How can a binder grip a surface where charged and polar side chains, content in water, mingle with aromatic rings? That is the problem posed by this site, mostly helices and loops, on the phage transcriptional regulator AlpA from Burkholderiales. The binder is a 125-residue nanobody.

Target: MSNQLADQPRSMLRIEQVMERIQRGRSWIWEAVRRGEFPAPRRLSPRCTRWDSASVDQWIEQQLKEVL

Starting design: QVQLVESGGGSVQAGGSLRLSCAASGKTYRINAYGWFRQAPGKEREGVAALSVFEGNTYYADSVKGRFTVSLDNAKNTVYLQMNSLKPEDTALYYCAASGRWGTDSLDPEEYDYWGQGTQVTVSA

Every structure and binding outcome here comes from computation, not experiment. Numbering runs sequentially along each chain rather than by an antibody scheme. All mutations are in the binder, and each mutant is built on and compared with the current lead, replacing it only if it fares better.

## Mutant 1

Phe54 in CDR2 rests against target Gln58. With glutamate in place of Phe54, would the complex be more or less stable?

Prediction: Much less stable. No reliable binding pose emerges, probably because a charged carboxylate cannot reproduce the ring's nonpolar packing.

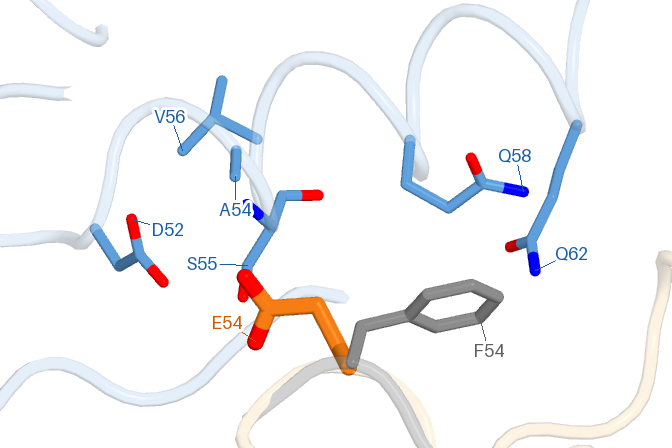
Glutamate (orange) in place of Phe54 (gray), overlaid on the earlier pose, with target Ala54, Ser55 and Gln58 in blue. Dashes in these pictures mark polar contacts in a single prediction; the discussion ignores those that don't recur across predictions.

## Mutant 2

Tyr29 in CDR1 lies against target Lys65 and Glu66, its backbone hydrogen-bonding to Gln62. Trp102 in CDR3 nestles among target Phe38, Pro39, Ser55, Gln58, Trp59 and Gln62. Would you expect aspartate in place of Tyr29, plus leucine in place of Trp102, to loosen the binder's hold?

Prediction: Yes, it loosens greatly, leaving no dependable pose. Losing both rings likely removes considerable packing, though their contributions cannot be separated.

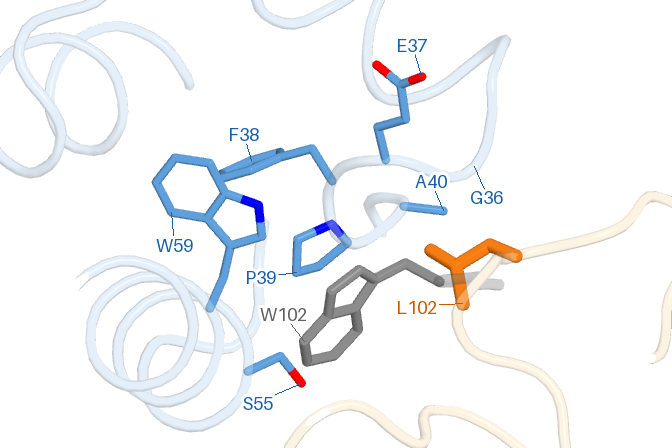
Leucine in place of Trp102, overlaid on the earlier pose beside target Phe38, Pro39 and Trp59.

## Mutant 3

Glu55 in CDR2 grazes target Ala40, Arg42 and Ser55, while Ser106 in CDR3 makes no lasting contact. True or false: tyrosine in place of Glu55, plus glycine in place of Ser106, would boost affinity.

Prediction: True, modelled affinity rises, and this becomes the current lead. Tyr55 leans on target Arg42, while Gly106 stays unengaged. Binder Phe54 gains contact with target Ala54, and binder Arg101 loses its hydrogen bond to the backbone of target Arg35. An aromatic ring plausibly suits arginine's flat charged group, but either mutation could be responsible.

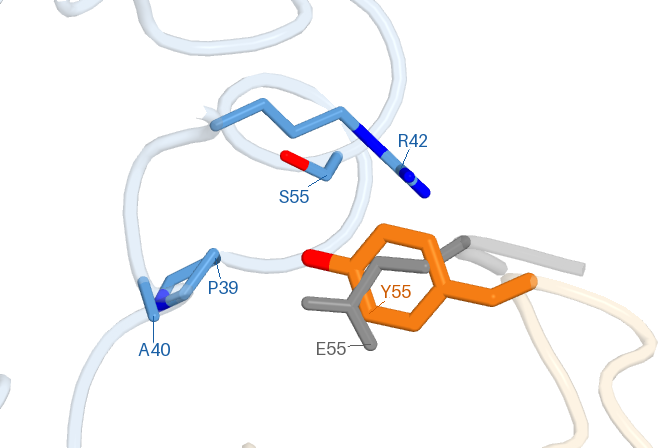
Tyrosine in place of Glu55, with target Ala40, Arg42 and Ser55.

## Mutant 4

Tyr29 touches target Gln62, Lys65 and Glu66, and binder Arg30 forms a salt bridge with that glutamate. Does a mutant with glutamate in place of Tyr29 and histidine in place of Arg30 lose affinity?

Prediction: Yes, computed affinity falls steeply, and the pose is uncertain. Mostly neutral histidine probably forfeits the salt bridge, while the added acid may repel target Glu66.

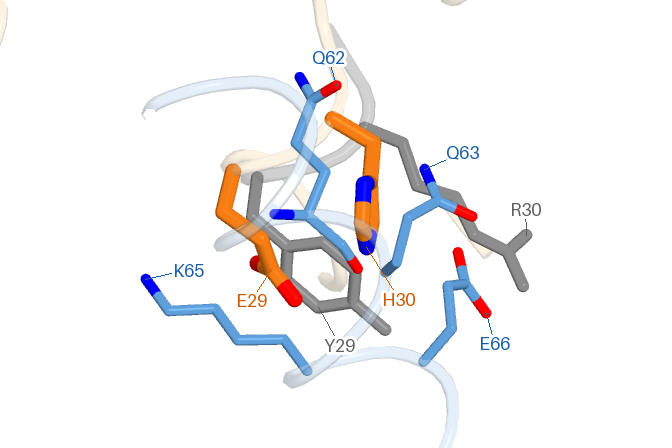
Glutamate and histidine in place of Tyr29 and Arg30, overlaid on the earlier pose near target Gln62, Lys65 and Glu66.

## Mutant 5

Besides packing, Trp102 hydrogen-bonds to target Gln62 and, backbone to backbone, to target Gly36. Does phenylalanine in place of Trp102 favour or disfavour binding?

Prediction: It strongly disfavours binding, with no convincing pose. Aromaticity alone seems insufficient, since phenylalanine is smaller and lacks the indole's hydrogen-bond donor.

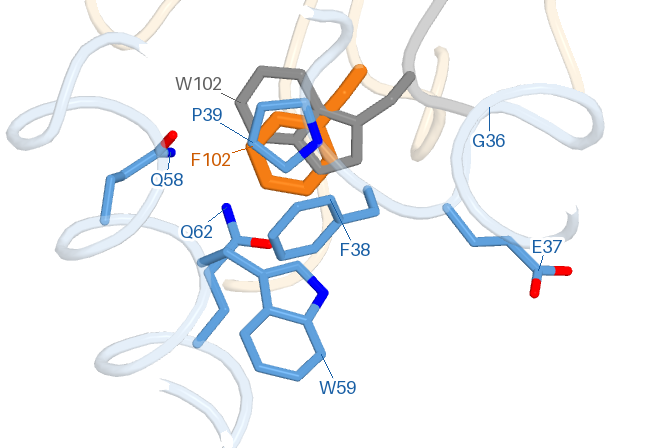
Phenylalanine in place of Trp102, with target Phe38, Trp59 and Gln62.

## Mutant 6

Tyr29 and Trp102 both hydrogen-bond to target Gln62. With aspartate in place of Tyr29 and tyrosine in place of Trp102, would the complex be more or less stable?

Prediction: Far less stable, and the binder cannot be placed reliably. Tyrosine's donor may sit differently from tryptophan's, and aspartate may repel target Glu66.

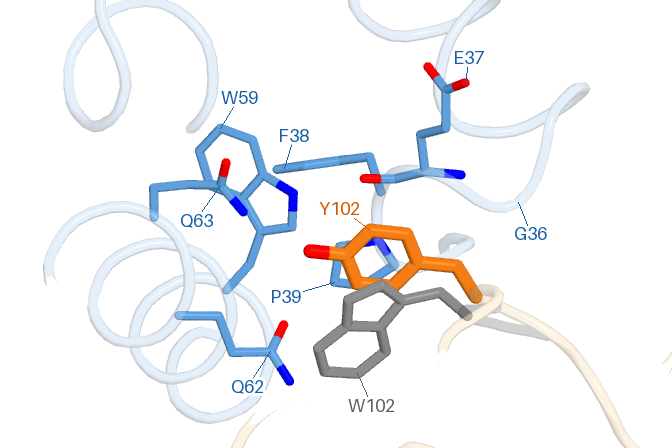
Tyrosine in place of Trp102, overlaid on the earlier pose near target Phe38, Trp59 and Gln62.

## Mutant 7

Arg30 pairs with target Glu66, and Trp102 covers target Phe38 and Pro39. Would histidine in place of Arg30, plus serine in place of Trp102, loosen the hold?

Prediction: Yes, the modelled hold loosens severely. No clear pose remains, presumably because charge pairing and ring packing are lost together.

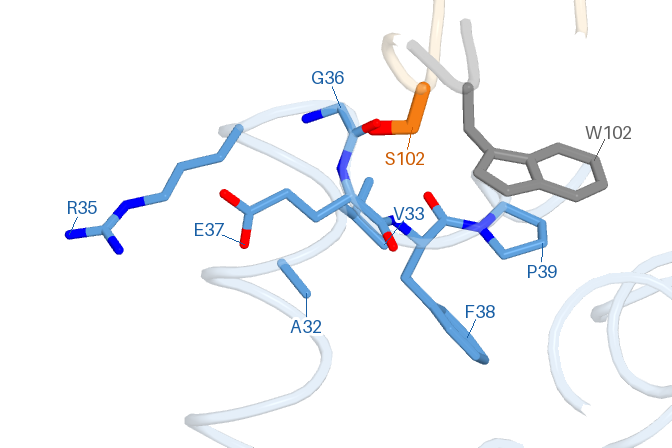
Serine in place of Trp102, overlaid on the earlier pose beside target Gly36, Phe38 and Pro39.

## Mutant 8

Tyr55 contacts target Arg42, while Trp102 sits against target Phe38 and Trp59. True or false: alanine in place of Tyr55, plus tyrosine in place of Trp102, would boost affinity.

Prediction: False; expected affinity drops sharply, without a trustworthy pose. Alanine is probably too short to reach the arginine, and tyrosine may fill the indole's space poorly.

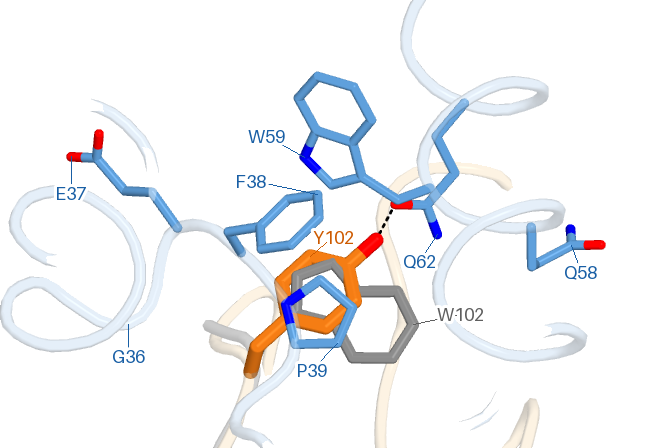
Tyrosine in place of Trp102, with target Phe38, Gln58 and Trp59.

## Mutant 9

Thr104 in CDR3 has no persistent contact with the target. Does the mutant with valine in place of Thr104 lose affinity?

Prediction: No, it gains computed affinity and becomes the current lead. Val104 makes no steady contact either, but binder Tyr55 now hydrogen-bonds to target Asp52. Exchanging a hydroxyl for a methyl may subtly reposition the loops, although the contacts do not show how.

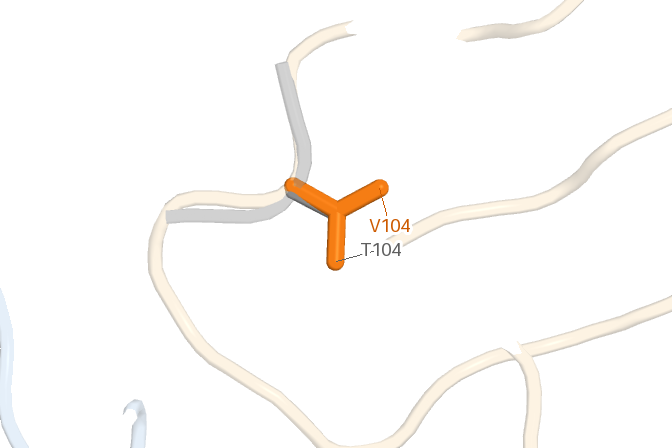
Valine in place of Thr104, with no target residue near enough to draw.

## Mutant 10

Arg30 still bridges to target Glu66, and Trp102 still meets target Phe38, Pro39 and Trp59. Does tyrosine in place of Arg30, plus aspartate in place of Trp102, favour or disfavour binding?

Prediction: The pair heavily disfavours binding and yields no settled pose. Tyrosine cannot form the salt bridge, and aspartate is likely costly to bury against nonpolar rings.

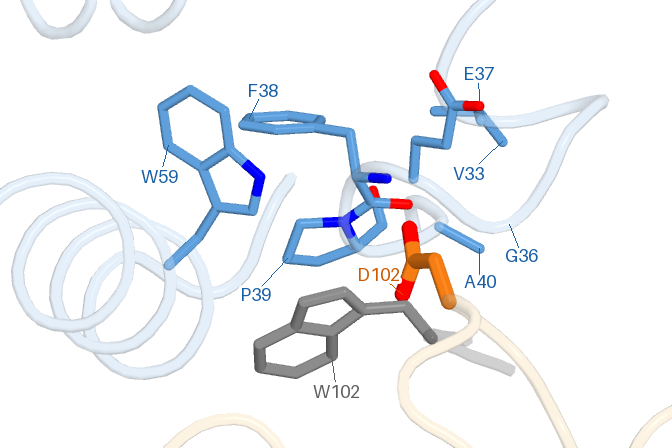
Aspartate in place of Trp102, overlaid on the earlier pose near target Glu37, Phe38 and Trp59.

## Mutant 11

In the current lead, Tyr29 hydrogen-bonds to target Glu66, and Tyr55 to target Asp52. With lysine in place of Tyr29 and arginine in place of Tyr55, would the complex be more or less stable?

Prediction: Much less stable, with the pose in doubt. Positive charges might seem to suit those acids, but nearby target Lys65 and Arg42 could repel them, and both rings are gone.

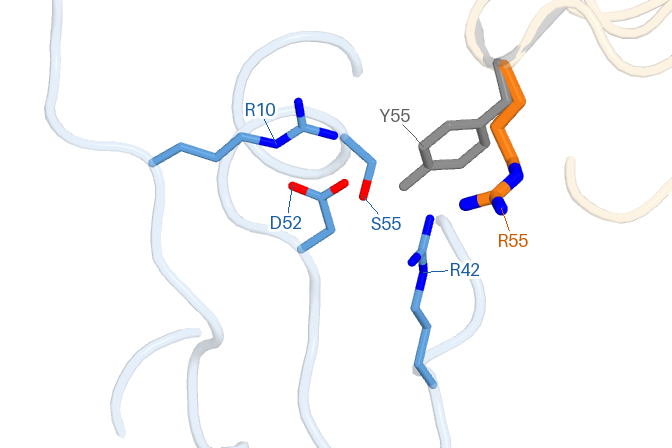
Arginine in place of Tyr55, overlaid on the earlier pose beside target Arg10, Arg42 and Asp52.

## Mutant 12

Arg30 and Tyr55 engage target Glu66 and Asp52, respectively. Would you expect tyrosine in place of Arg30, plus valine in place of Tyr55, to loosen the hold?

Prediction: Yes, the computed hold is far weaker, and no credible pose appears. Both target acids probably lose a partner, as tyrosine lacks the charge and valine the hydroxyl.

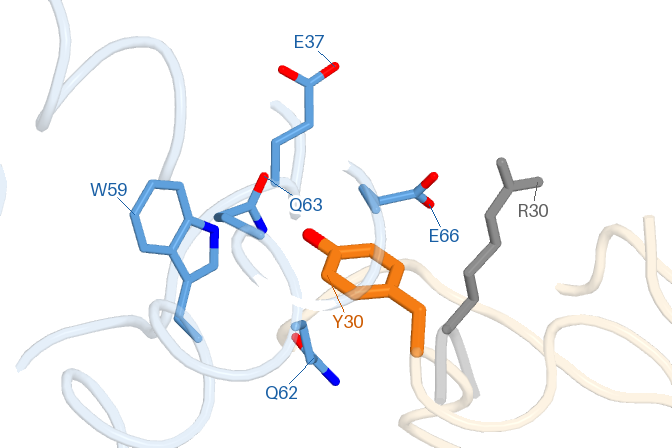
Tyrosine in place of Arg30, overlaid on the earlier pose near target Gln62 and Glu66.

## Mutant 13

Arg101 in CDR3 only brushes target Arg35 and Gly36. True or false: glutamate in place of Arg101 would boost affinity.

Prediction: False; modelled affinity falls a long way. Glu101 skims target Gly36, and binder Tyr55 loses its bond to target Asp52. Reversing the charge may shift the binder, perhaps through repulsion from target Glu37.

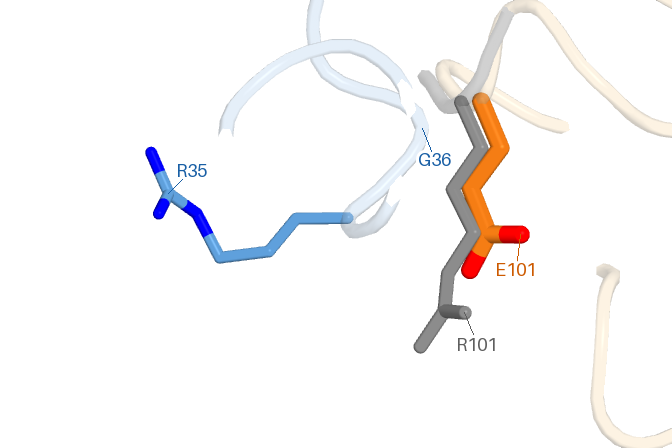
Glutamate in place of Arg101, with target Arg35 and Gly36.

## Mutant 14

Tyr29 and Tyr55 offer hydrogen bonds to target Glu66 and Asp52. Does a mutant with phenylalanine in place of both Tyr29 and Tyr55 lose affinity?

Prediction: Yes, much of the expected affinity is lost, along with any definite pose. Only the hydroxyls are removed, suggesting that at least one matters.

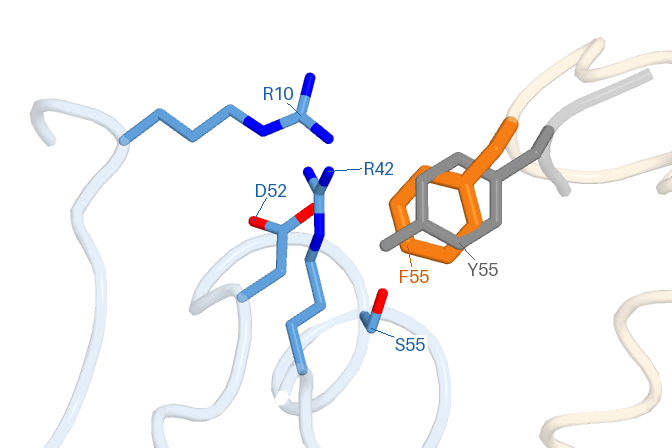
Phenylalanine in place of Tyr55, with target Arg42 and Asp52.

## Mutant 15

With Val104 now in the binder, Trp102 keeps its bonds to target Gly36 and Gln62. In this setting, does phenylalanine in place of Trp102 favour or disfavour binding?

Prediction: It again strongly disfavours binding, leaving the pose unresolved. The nearby valine apparently does not relax the need for an indole.

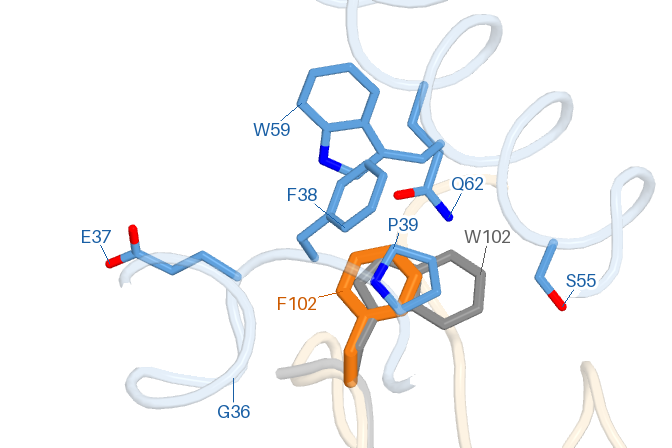
Phenylalanine in place of Trp102, with target Pro39, Ser55 and Trp59.

## Mutant 16

Trp102 combines broad packing with a hydrogen bond to target Gln62. With glutamine in place of Trp102, would the complex be more or less stable?

Prediction: Far less stable, with no reliable placement. Glutamine can donate a hydrogen bond but probably offers too little nonpolar surface.

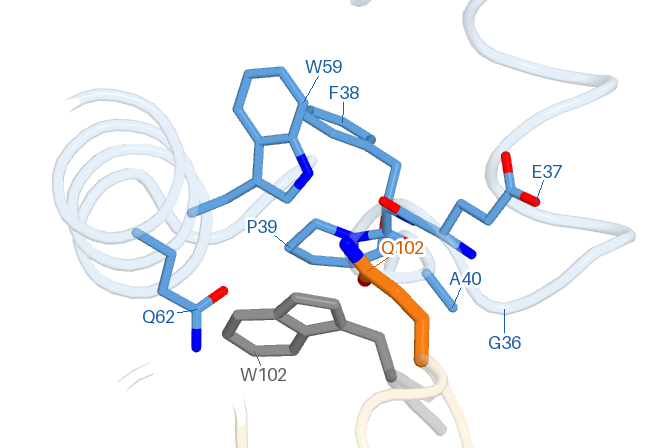
Glutamine in place of Trp102, overlaid on the earlier pose beside target Phe38, Trp59 and Gln62.

## Mutant 17

Gly100 in CDR3 makes only glancing contact with target Gly36. Would asparagine in place of Gly100 loosen the hold?

Prediction: Yes, the modelled hold loosens greatly. Asn100 makes the same faint contact, so the contacts offer no explanation. The loop may need a backbone shape that glycine adopts more easily.

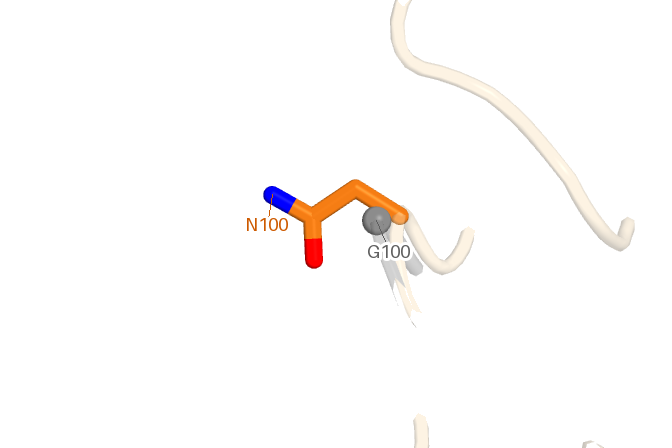
Asparagine in place of Gly100, with no target residue near enough to draw.

## Mutant 18

Gly100 grazes target Gly36, whose backbone bonds to that of binder Trp102. True or false: asparagine in place of Gly100, plus phenylalanine in place of Trp102, would boost affinity.

Prediction: False; computed affinity plunges, and no firm pose is found. Each mutation is harmful alone, and neither appears to rescue the other.

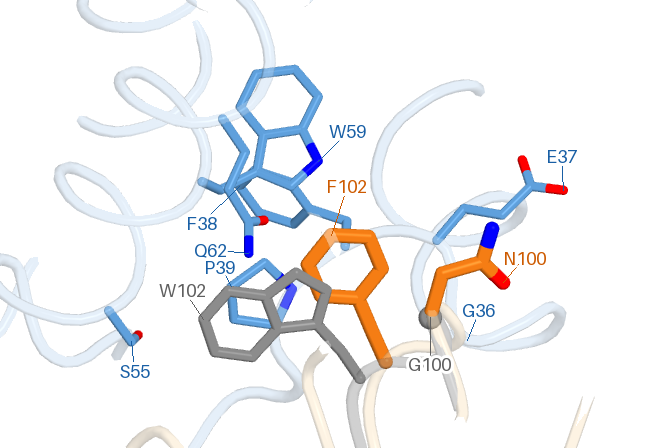
Asparagine and phenylalanine in place of Gly100 and Trp102, overlaid on the earlier pose near target Gly36, Phe38 and Trp59.

## What this target wants

The best design is mutant 9, carrying tyrosine in place of Glu55, valine in place of Thr104 and glycine in place of Ser106. It is predicted to bind far better than the start, with a confidently modelled interface.

Final design: QVQLVESGGGSVQAGGSLRLSCAASGKTYRINAYGWFRQAPGKEREGVAALSVFYGNTYYADSVKGRFTVSLDNAKNTVYLQMNSLKPEDTALYYCAASGRWGVDGLDPEEYDYWGQGTQVTVSA

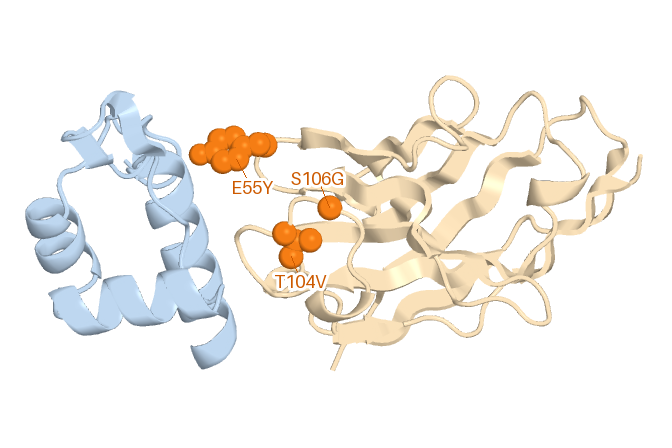
The final complex, with the target pale blue, the binder pale orange and side chains that differ from the start as orange spheres.

The predictions favour tryptophan at binder position 102, spanning target Phe38, Pro39 and Trp59 while bonding to Gly36 and Gln62. In CDR1, they favour Tyr29 and positively charged Arg30 facing target Glu66, although these are changed only in double mutants. Binder Asn32, never varied, also bonds to target Gln62. In CDR2, they favour a nonpolar ring at 54 against target Gln58 and a hydroxyl-bearing ring at 55 reaching target Asp52.

Residues with little direct contact count too: the predictions favour the binder's Gly100, Arg101 and Val104, while the role of Gly106 remains unclear. They argue against shrinking Trp102, placing an acid at 54 or 101, and stripping the hydroxyls from both interface tyrosines.